# Walking a nanobody across a helix-turn-helix protein

## The target and its site

The target is a helix-turn-helix protein from Paraburkholderia megapolitana; proteins with this fold commonly bind DNA. The sequence used here may be one domain of a longer protein.

Target sequence: MSYQELISKALKGRSVNSVAKILGIPQPSLDRYVKGTQIPNYDVAFRMAEEAGVPPGEAFKMLADEAKRRKEEGQKPSFSRCSK

The binder is a nanobody, a single antibody domain that reaches its target mainly through three loops: CDR1, CDR2 and CDR3. Residues are numbered sequentially along each chain.

Starting nanobody: QVQLVESGGGLVQAGGSLRLSCAVSGRTFNIDMVGWFRQAPGKEREFVAGIKWGRGRTYVADSAKGRFTISRDNAKNSVYLQMDSLKPEDTALYYCAALTLVLNPRTGELDIEAYWGQGTQVTVSS

Co-folded model of the target and the binder:
Amino acid sequence: MSYQELISKALKGRSVNSVAKILGIPQPSLDRYVKGTQIPNYDVAFRMAEEAGVPPGEAFKMLADEAKRRKEEGQKPSFSRCSK
Amino acid sequence: QVQLVESGGGLVQAGGSLRLSCAVSGRTFNIDMVGWFRQAPGKEREFVAGIKWGRGRTYVADSAKGRFTISRDNAKNSVYLQMDSLKPEDTALYYCAALTLVLNPRTGELDIEAYWGQGTQVTVSS
């Protein structure tokens, strides 16, 4: 399962605002997770997995896989990643 | 940045017990989560159990509930998987993994990094 598939299954077509309330997190945080500008910590990712009806280990595996993907992507030159 | 070394695997009779250890070293203050995965021949790697580094909350896969216990020794920076009532189906290569939170200096955002150990073999004979 991909990070984006987990997010999509956790949202179930509902608004970010409503799902953020269900997950117990600030709406701006969930918005960043949906946009992919930030990866949630495991606590949040586990709650997303529960909401998505996904086995508890999928969140861990998804985060590990996504972290690997982003590290490989970040090893390529990217002008947009030079801000700080 | 973080290194993980598993130990404690071996051959055990069905119904027996084993305790796996994962020694964690390096920059451990950034760790979010440590967990155990396993991979049997011809199968995908699957989650077994995990523990939050700070508060110690644990997560256990349904296949392991009631039989396996994950714990942490803060003084030794080690994570343990106590495996009881072992079954032949538990035969697999067991991996320790860590998720870390890392500030990306180029974006100012928190990223997740993952580290894996080499694995330790558990074989349960009937």

All structures and binding effects described here are computed predictions, not measurements.

In the starting model, the binder covers a mostly greasy patch on the target's helices, centred on target residues Y42, F46, F60, L63 and A64. Binder residues M33, F37, F47, L99 and A97 rest there. On one side, target D43 offers a negative charge, met by binder K52 and Y59. On another, CDR3 runs beside the target loop that contains T37 and I39. Each design below edits the parent, the best design so far.

## CDR3 along the target loop

The first design makes four edits, R106Q/L110I/D111Y/A114V, all in CDR3. Together they are predicted to destabilize the complex strongly. In the parent, A114 sits against target A64 and L110 lightly grazes Q38 and I39, while R106 and D111 have no steady partner. The edited binder no longer settles into a reliable modelled position, so there are no new contacts to read. One possible reason is that valine is bulkier than alanine beside A64, but the four edits cannot be separated.

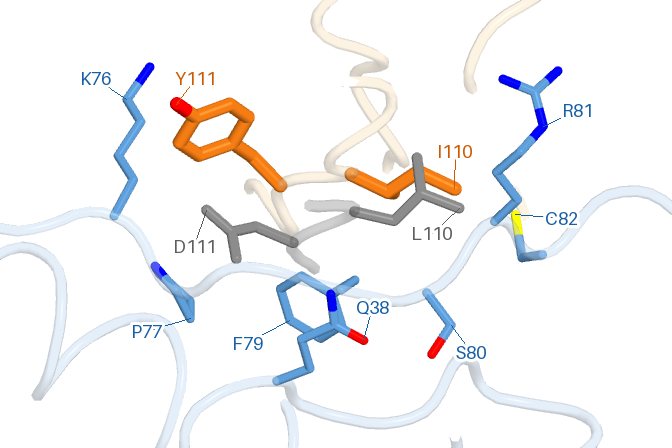
Close-up of L110I and D111Y near target residues Q38, K76 and F79, with the old side chains gray, the new ones orange and the target's residues blue. In every panel, a dashed line is a polar contact in that particular model; the discussion ignores those that don't recur across predictions.

The next design edits CDR1 and CDR3 together: M33P/L101N/I112V/E113D. It is predicted to boost binding, and all four edits pass into the new parent. The binder shifts on the target. At 33, contact with Y42 and F60 becomes contact with F46 and F60. N101 now touches N41 and Y42 and hydrogen-bonds to the backbone of Y42, where L101 only grazed N41. V112 keeps I39 but trades A67 for Y42. D113 forms a salt bridge with target K71, whereas E113 merely brushed A67. Y59 gives up Y42 and D43 for P56. The new polar and charged links plausibly help, though no single edit can take the credit.

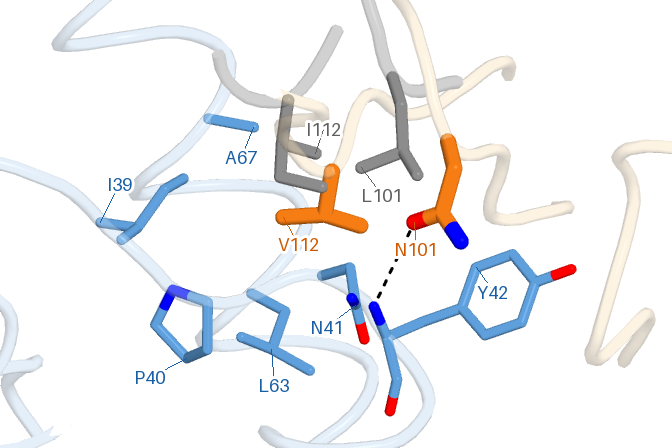
Close-up of L101N and I112V beside target residues I39, N41, Y42 and A67.

## CDR1 and CDR2 around Y42 and D43

Three edits follow in the neighbouring loops, N30S/D32Q in CDR1 and G54R in CDR2. Predicted affinity increases, and the parent now carries all three. Two contacts actually weaken: N30's backbone hydrogen bond to Y42 disappears at S30, and Q32 touches Y42 more lightly than D32 did. In exchange, R54 forms a salt bridge with target D43, where G54 had no partner, and P33 gains contact with Y42. Pairing a positive side chain with D43 is a likely contributor, but it is not tested alone.

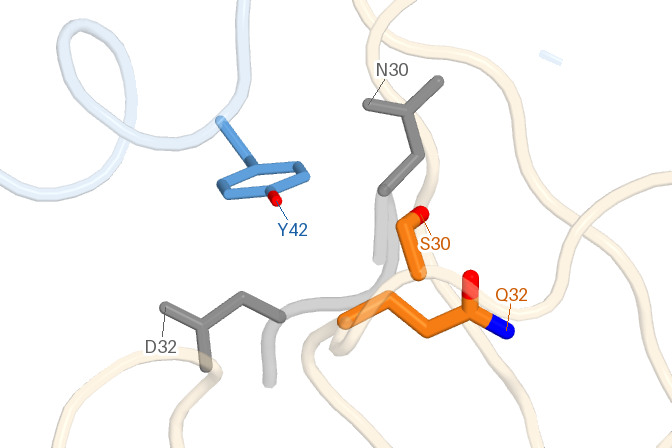
Close-up of N30S and D32Q next to target residue Y42.

A single CDR1 edit, I31G, comes next. Predicted binding is essentially unchanged, and the parent stays as it is. Isoleucine only skims target Y42, and glycine does the same. The greasy side chain at this position therefore seems to add little in the model.

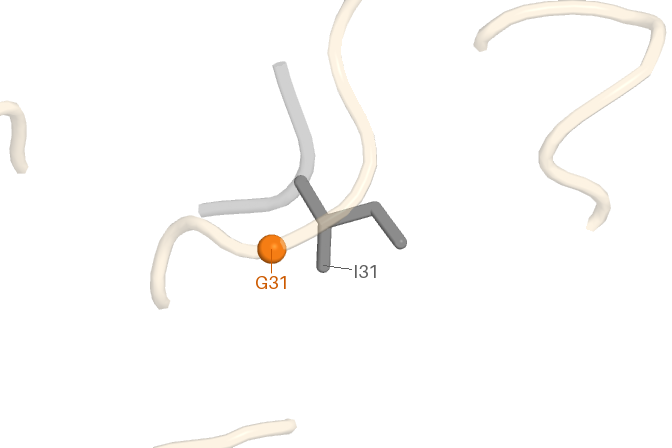
Close-up of I31G, where no target residue is close enough to be drawn.

## Position 101 and its CDR3 neighbours

The next design tests N101M by itself. It is predicted to destabilize the complex strongly, so N101 is kept. Asparagine touches N41 and Y42 and hydrogen-bonds to the backbone of Y42; methionine keeps only N41. The binder also shifts, and L99 loses Y42 and F46 while Y59 swaps P56 for F46. Methionine's nonpolar side chain cannot replace the hydrogen bond, which probably accounts for part of the loss.

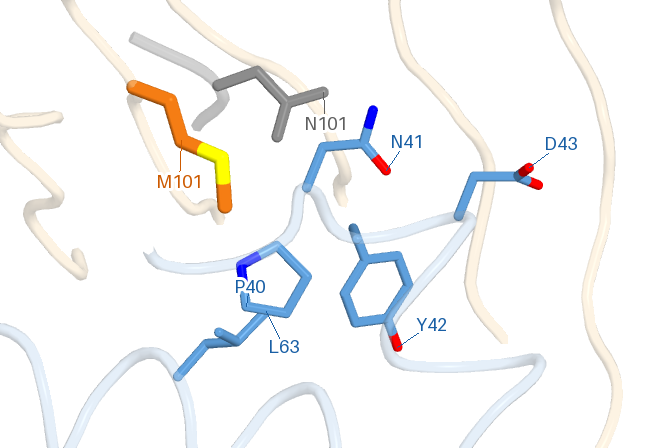
Close-up of N101M near target residues N41, Y42 and D43.

Another substitution at 101 arrives with company: R57S/T100V/N101Q/L103Y. Predicted binding is reduced, and none of the four is carried forward. Q101 still touches N41 but loses both contact with Y42 and the hydrogen bond to its backbone. Positions 57 and 103 have no steady target contact before or after, and V100 loses T100's light touch on Y42. The binder shifts, costing L99 its contact with F46, T107 its hydrogen bond to Q38 and E109 its hydrogen bond to S29. Glutamine has the same polar group as asparagine on a longer side chain, so length may matter here as well as polarity.

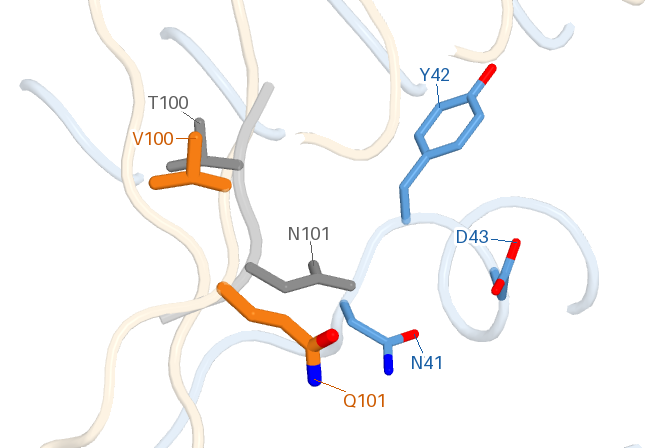
Close-up of T100V and N101Q near target residues N41, Y42 and D43.

The edits then move along CDR3 with N104T/E109H/A114M. This combination is predicted to diminish binding greatly, and the parent is unchanged. There, E109 hydrogen-bonds to target S29 and forms a salt bridge with R32, A114 rests on A64 with a backbone hydrogen bond to K71, and N104 grazes Q38. The model finds no dependable placement for the edited binder. Histidine lacks glutamate's negative charge, a poor exchange opposite R32, though the other two edits may also contribute.

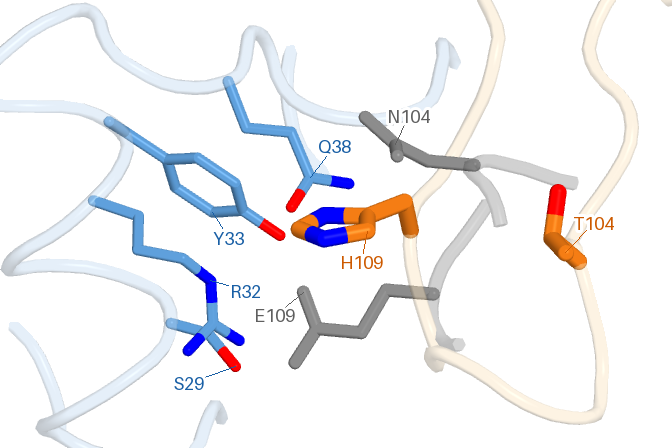
Close-up of N104T and E109H near target residues S29, R32 and Q38, with the variant laid onto the earlier design's pose.

## The greasy patch: Y42, F46 and F60

Back in CDR1, P33F is tried alone. It is predicted to destabilize the complex strongly, and P33 remains. Proline sits against target Y42 and F60; with phenylalanine, the modelled position of the binder becomes unreliable. An aromatic side chain might look natural beside two aromatic residues, but phenylalanine is much larger than proline and may crowd the site.

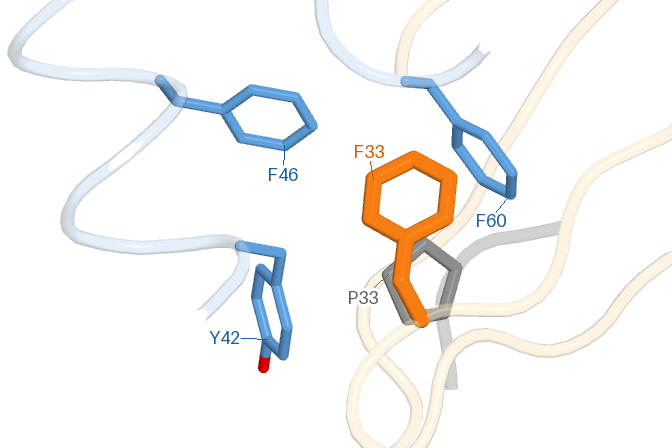
Close-up of P33F beside target residues Y42, F46 and F60.

The following design changes three residues around the same patch, G35Q/Y59N/L99F. Predicted affinity decreases sharply, and all three edits are dropped. In the parent, L99 reaches Y42, F46, F60, L63 and A64, Y59 rests on P56, and G35 lightly meets F60. The edited complex again yields no trustworthy pose. Glutamine places a large polar side chain near F60 where glycine has none, which may be part of the problem, but the edits are not isolated.

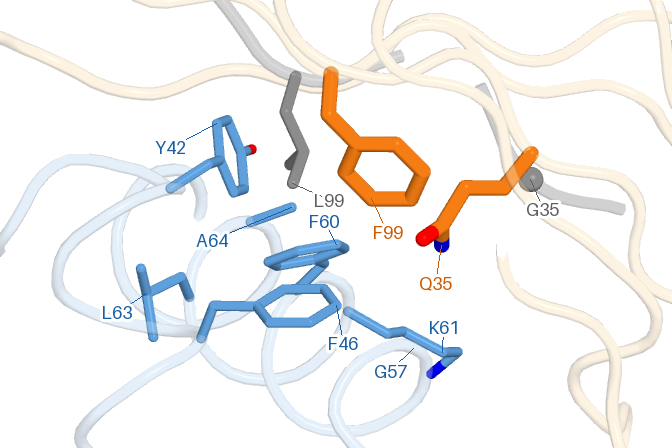
Close-up of G35Q and L99F near target residues Y42, F46, F60 and L63.

## CDR3 between Q38 and K71

Three tyrosines enter CDR3 at once in N101Y/T107Y/D111Y. Predicted binding is reduced, and the parent stands. Y101 keeps N41 but loses Y42 and the hydrogen bond to its backbone. T107's contact and hydrogen bond with Q38 fade to a light touch, and D111's contact with Q38 and I39 shrinks to a graze of I39. As the binder shifts, K52 gains a salt bridge with D43, and F47 and Y59 reach F60 and F46, but L99 loses Y42 and F46, and E109 loses its hydrogen bond to S29. Tyrosine is far bulkier than any of the residues it replaces, which may explain the disturbance.

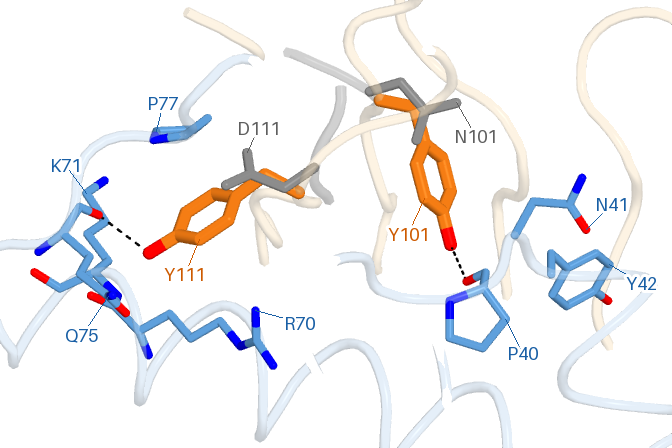
Close-up of N101Y and D111Y near target residues N41, Y42 and K71, with the old binder laid onto the new pose.

One more tyrosine is tested alone, D113Y. It is predicted to diminish binding, and D113 is retained. The aspartate's salt bridge with target K71 gives way to a slight touch on A67. Nearby, D111 gains a hydrogen bond to Q38 but loses its packing against Q38 and I39, and T107 loses its own hydrogen bond to Q38. Tyrosine carries no negative charge to offer K71, the likeliest reason for the drop.

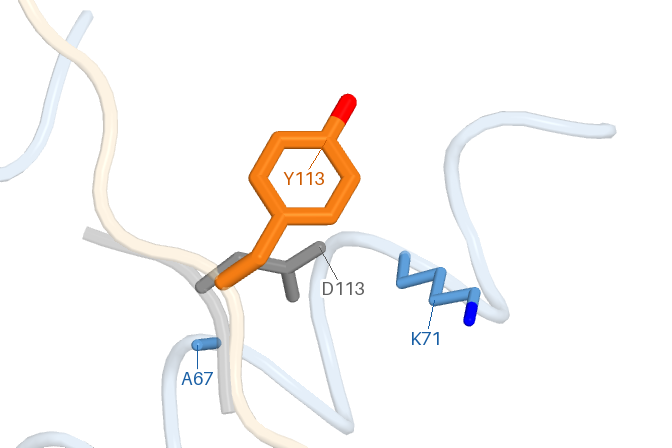
Close-up of D113Y near target residues A67 and K71.

The next edit, D111E, lengthens an acidic side chain by one carbon. It is predicted to stabilize the complex by a large margin, and E111 joins the parent. Yet glutamate rests on the same target residues as aspartate, Q38 and I39, and L99 even loses its contact with L63. The listed contacts do not explain the size of this gain.

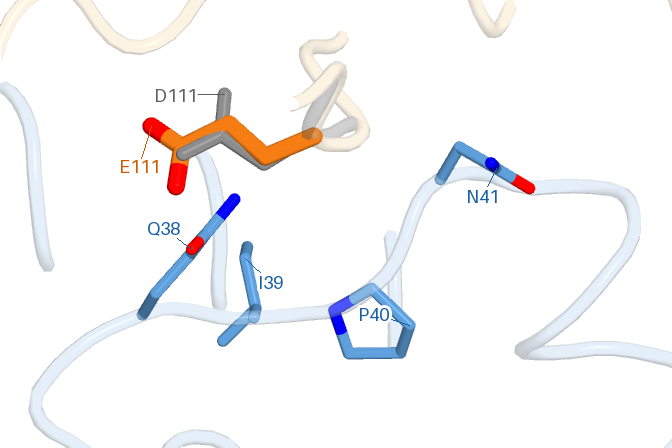
Close-up of D111E near target residues Q38, I39 and P40.

## Charge and shape from D43 to K71

Edits in two loops are now combined, Q32D/N101L/L110Y. Predicted affinity decreases sharply, and none is kept. D32 sits close to target D43, and L101 retains N41 but loses Y42 and its backbone hydrogen bond. Y110 merely grazes Q38, where L110 also brushed I39, P40 and N41. P33 gains F60 and L99 regains L63, but W53 loses Y42 and R106 loses its hydrogen bond to the backbone of T37. Two like charges near each other should repel, a plausible part of the penalty at 32.

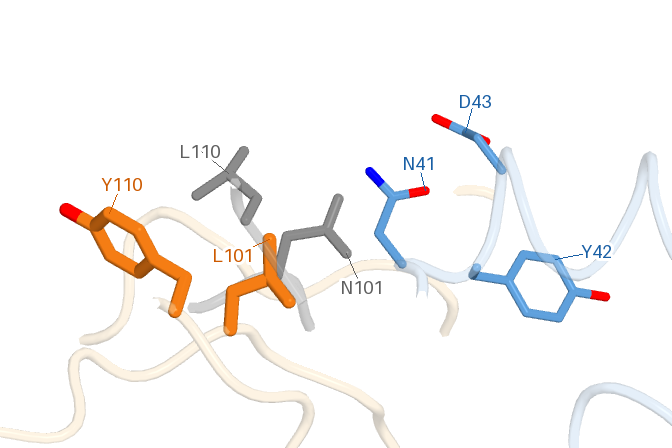
Close-up of N101L and L110Y near target residues N41, Y42 and D43.

Position 113 returns with D113E alone. Predicted binding is about the same, so the parent keeps aspartate. Both acids form a salt bridge with target K71; glutamate gives up some packing against it, and A114 loses its backbone hydrogen bond to the same lysine. Negative charge seems to matter more here than the exact side-chain length.

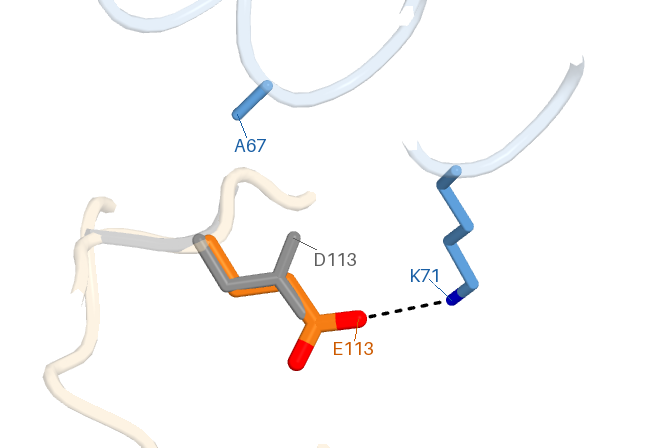
Close-up of D113E near target residues A67 and K71.

L110R, also a single edit, follows. The complex is predicted to be neither clearly stabilized nor destabilized, and L110 stays. Leucine makes only light contact with Q38, I39, P40 and N41, while R110 gains a hydrogen bond from its backbone to Q38. With so little resting on the leucine side chain, a charged replacement appears tolerable.

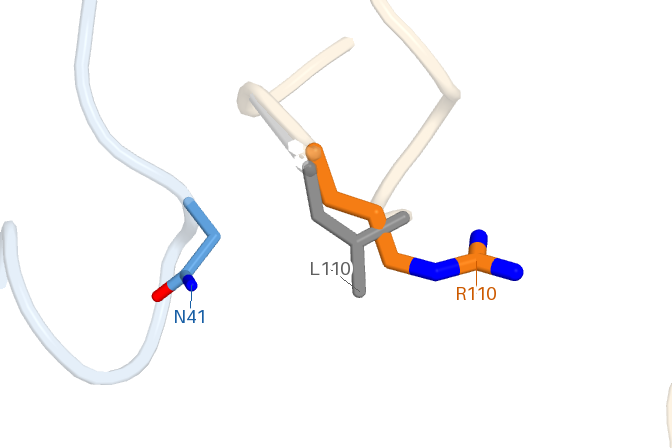
Close-up of L110R near target residue N41.

The same kind of swap is made at the centre of the patch, L99R. This one is predicted to destabilize the complex strongly, and L99 is kept. Leucine lies against target Y42, F46, F60 and A64; with arginine, no reliable pose emerges. A positive charge is poorly suited to such greasy surroundings, the probable cause.

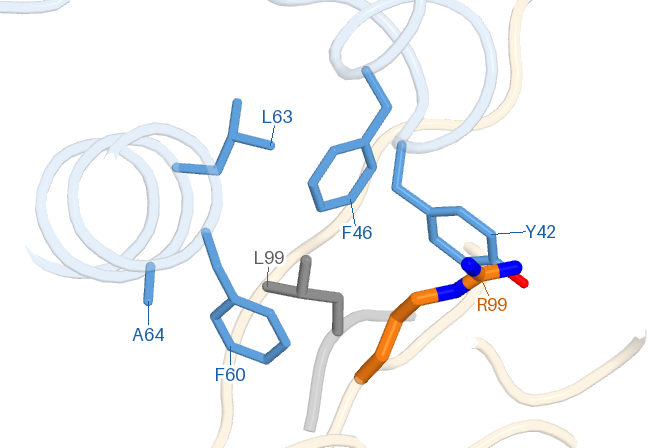
Close-up of L99R near target residues Y42, F46, F60 and A64, with the variant laid onto the earlier design's pose.

Next comes Q32M/G35M/W53Y, spanning CDR1 and CDR2. Predicted binding is reduced, and the parent is unchanged. M32 touches Y42 as lightly as Q32 did, M35 gains contact with F60, and Y53 keeps Y42 while adding a hydrogen bond to D43. I31's backbone also bonds to Y42, and P33 reaches F60. Against this, F37 loses F60 and Y59 loses G57. Gains and losses are mixed, and the contacts do not clearly explain the decline.

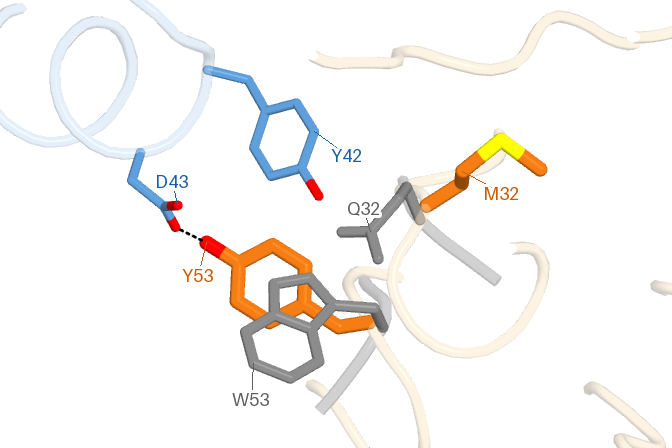
Close-up of Q32M and W53Y near target residues Y42 and D43.

## The best design

The best design is the parent that gained D111E. It differs from the start by N30S/D32Q/M33P/G54R/L101N/D111E/I112V/E113D, and its predicted affinity is far higher.

Best nanobody: QVQLVESGGGLVQAGGSLRLSCAVSGRTFSIQPVGWFRQAPGKEREFVAGIKWRRGRTYVADSAKGRFTISRDNAKNSVYLQMDSLKPEDTALYYCAALTNVLNPRTGELEVDAYWGQGTQVTVSS

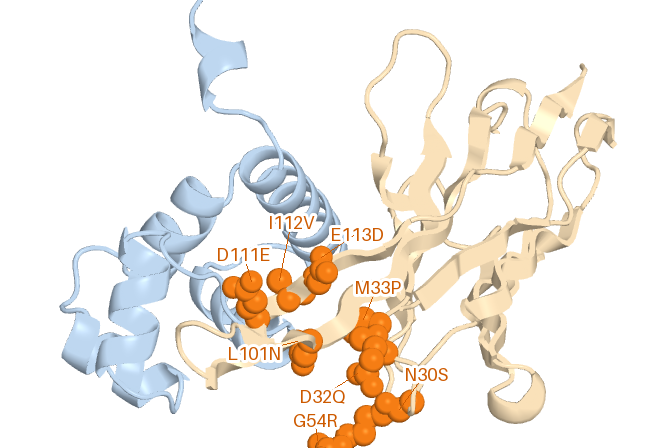
The whole complex, with the target pale blue, the binder pale orange and the side chains that differ from the start shown as orange spheres.

## What this target wants from a binder

The predictions favor a greasy centre ringed by well-placed polar and charged residues. At the centre, L99 fills the space among target Y42, F46, F60 and A64. Arginine there is strongly disfavored, and phenylalanine fares no better in a combined design. Nearby, P33 suits the surface by Y42 better than bulky phenylalanine. G35 is best left small, since both designs that enlarge it do worse, though always alongside other edits.

Position 101 asks for asparagine, which hydrogen-bonds to the backbone of Y42. Methionine, tested alone, costs much predicted affinity; glutamine, tyrosine and leucine also lose that bond, in designs with other changes.

At the edges, charge should be matched. An acid at 113 serves K71, and aspartate and glutamate do about equally well, while tyrosine does not. E109 faces R32, and its replacement by histidine appears only in a poor combination. Near D43, an arginine at 54 looks favorable and an aspartate at 32 looks risky, though neither is isolated.

At 111, glutamate is strongly preferred over aspartate for reasons the contacts leave open, and tyrosine appears only in designs that do worse. Positions 31 and 110 are more forgiving: I31G and L110R each change little, so they leave room for adjustment. The broad advice is to keep the centre greasy and uncrowded, preserve the hydrogen bond from 101, and place charges only opposite their partners.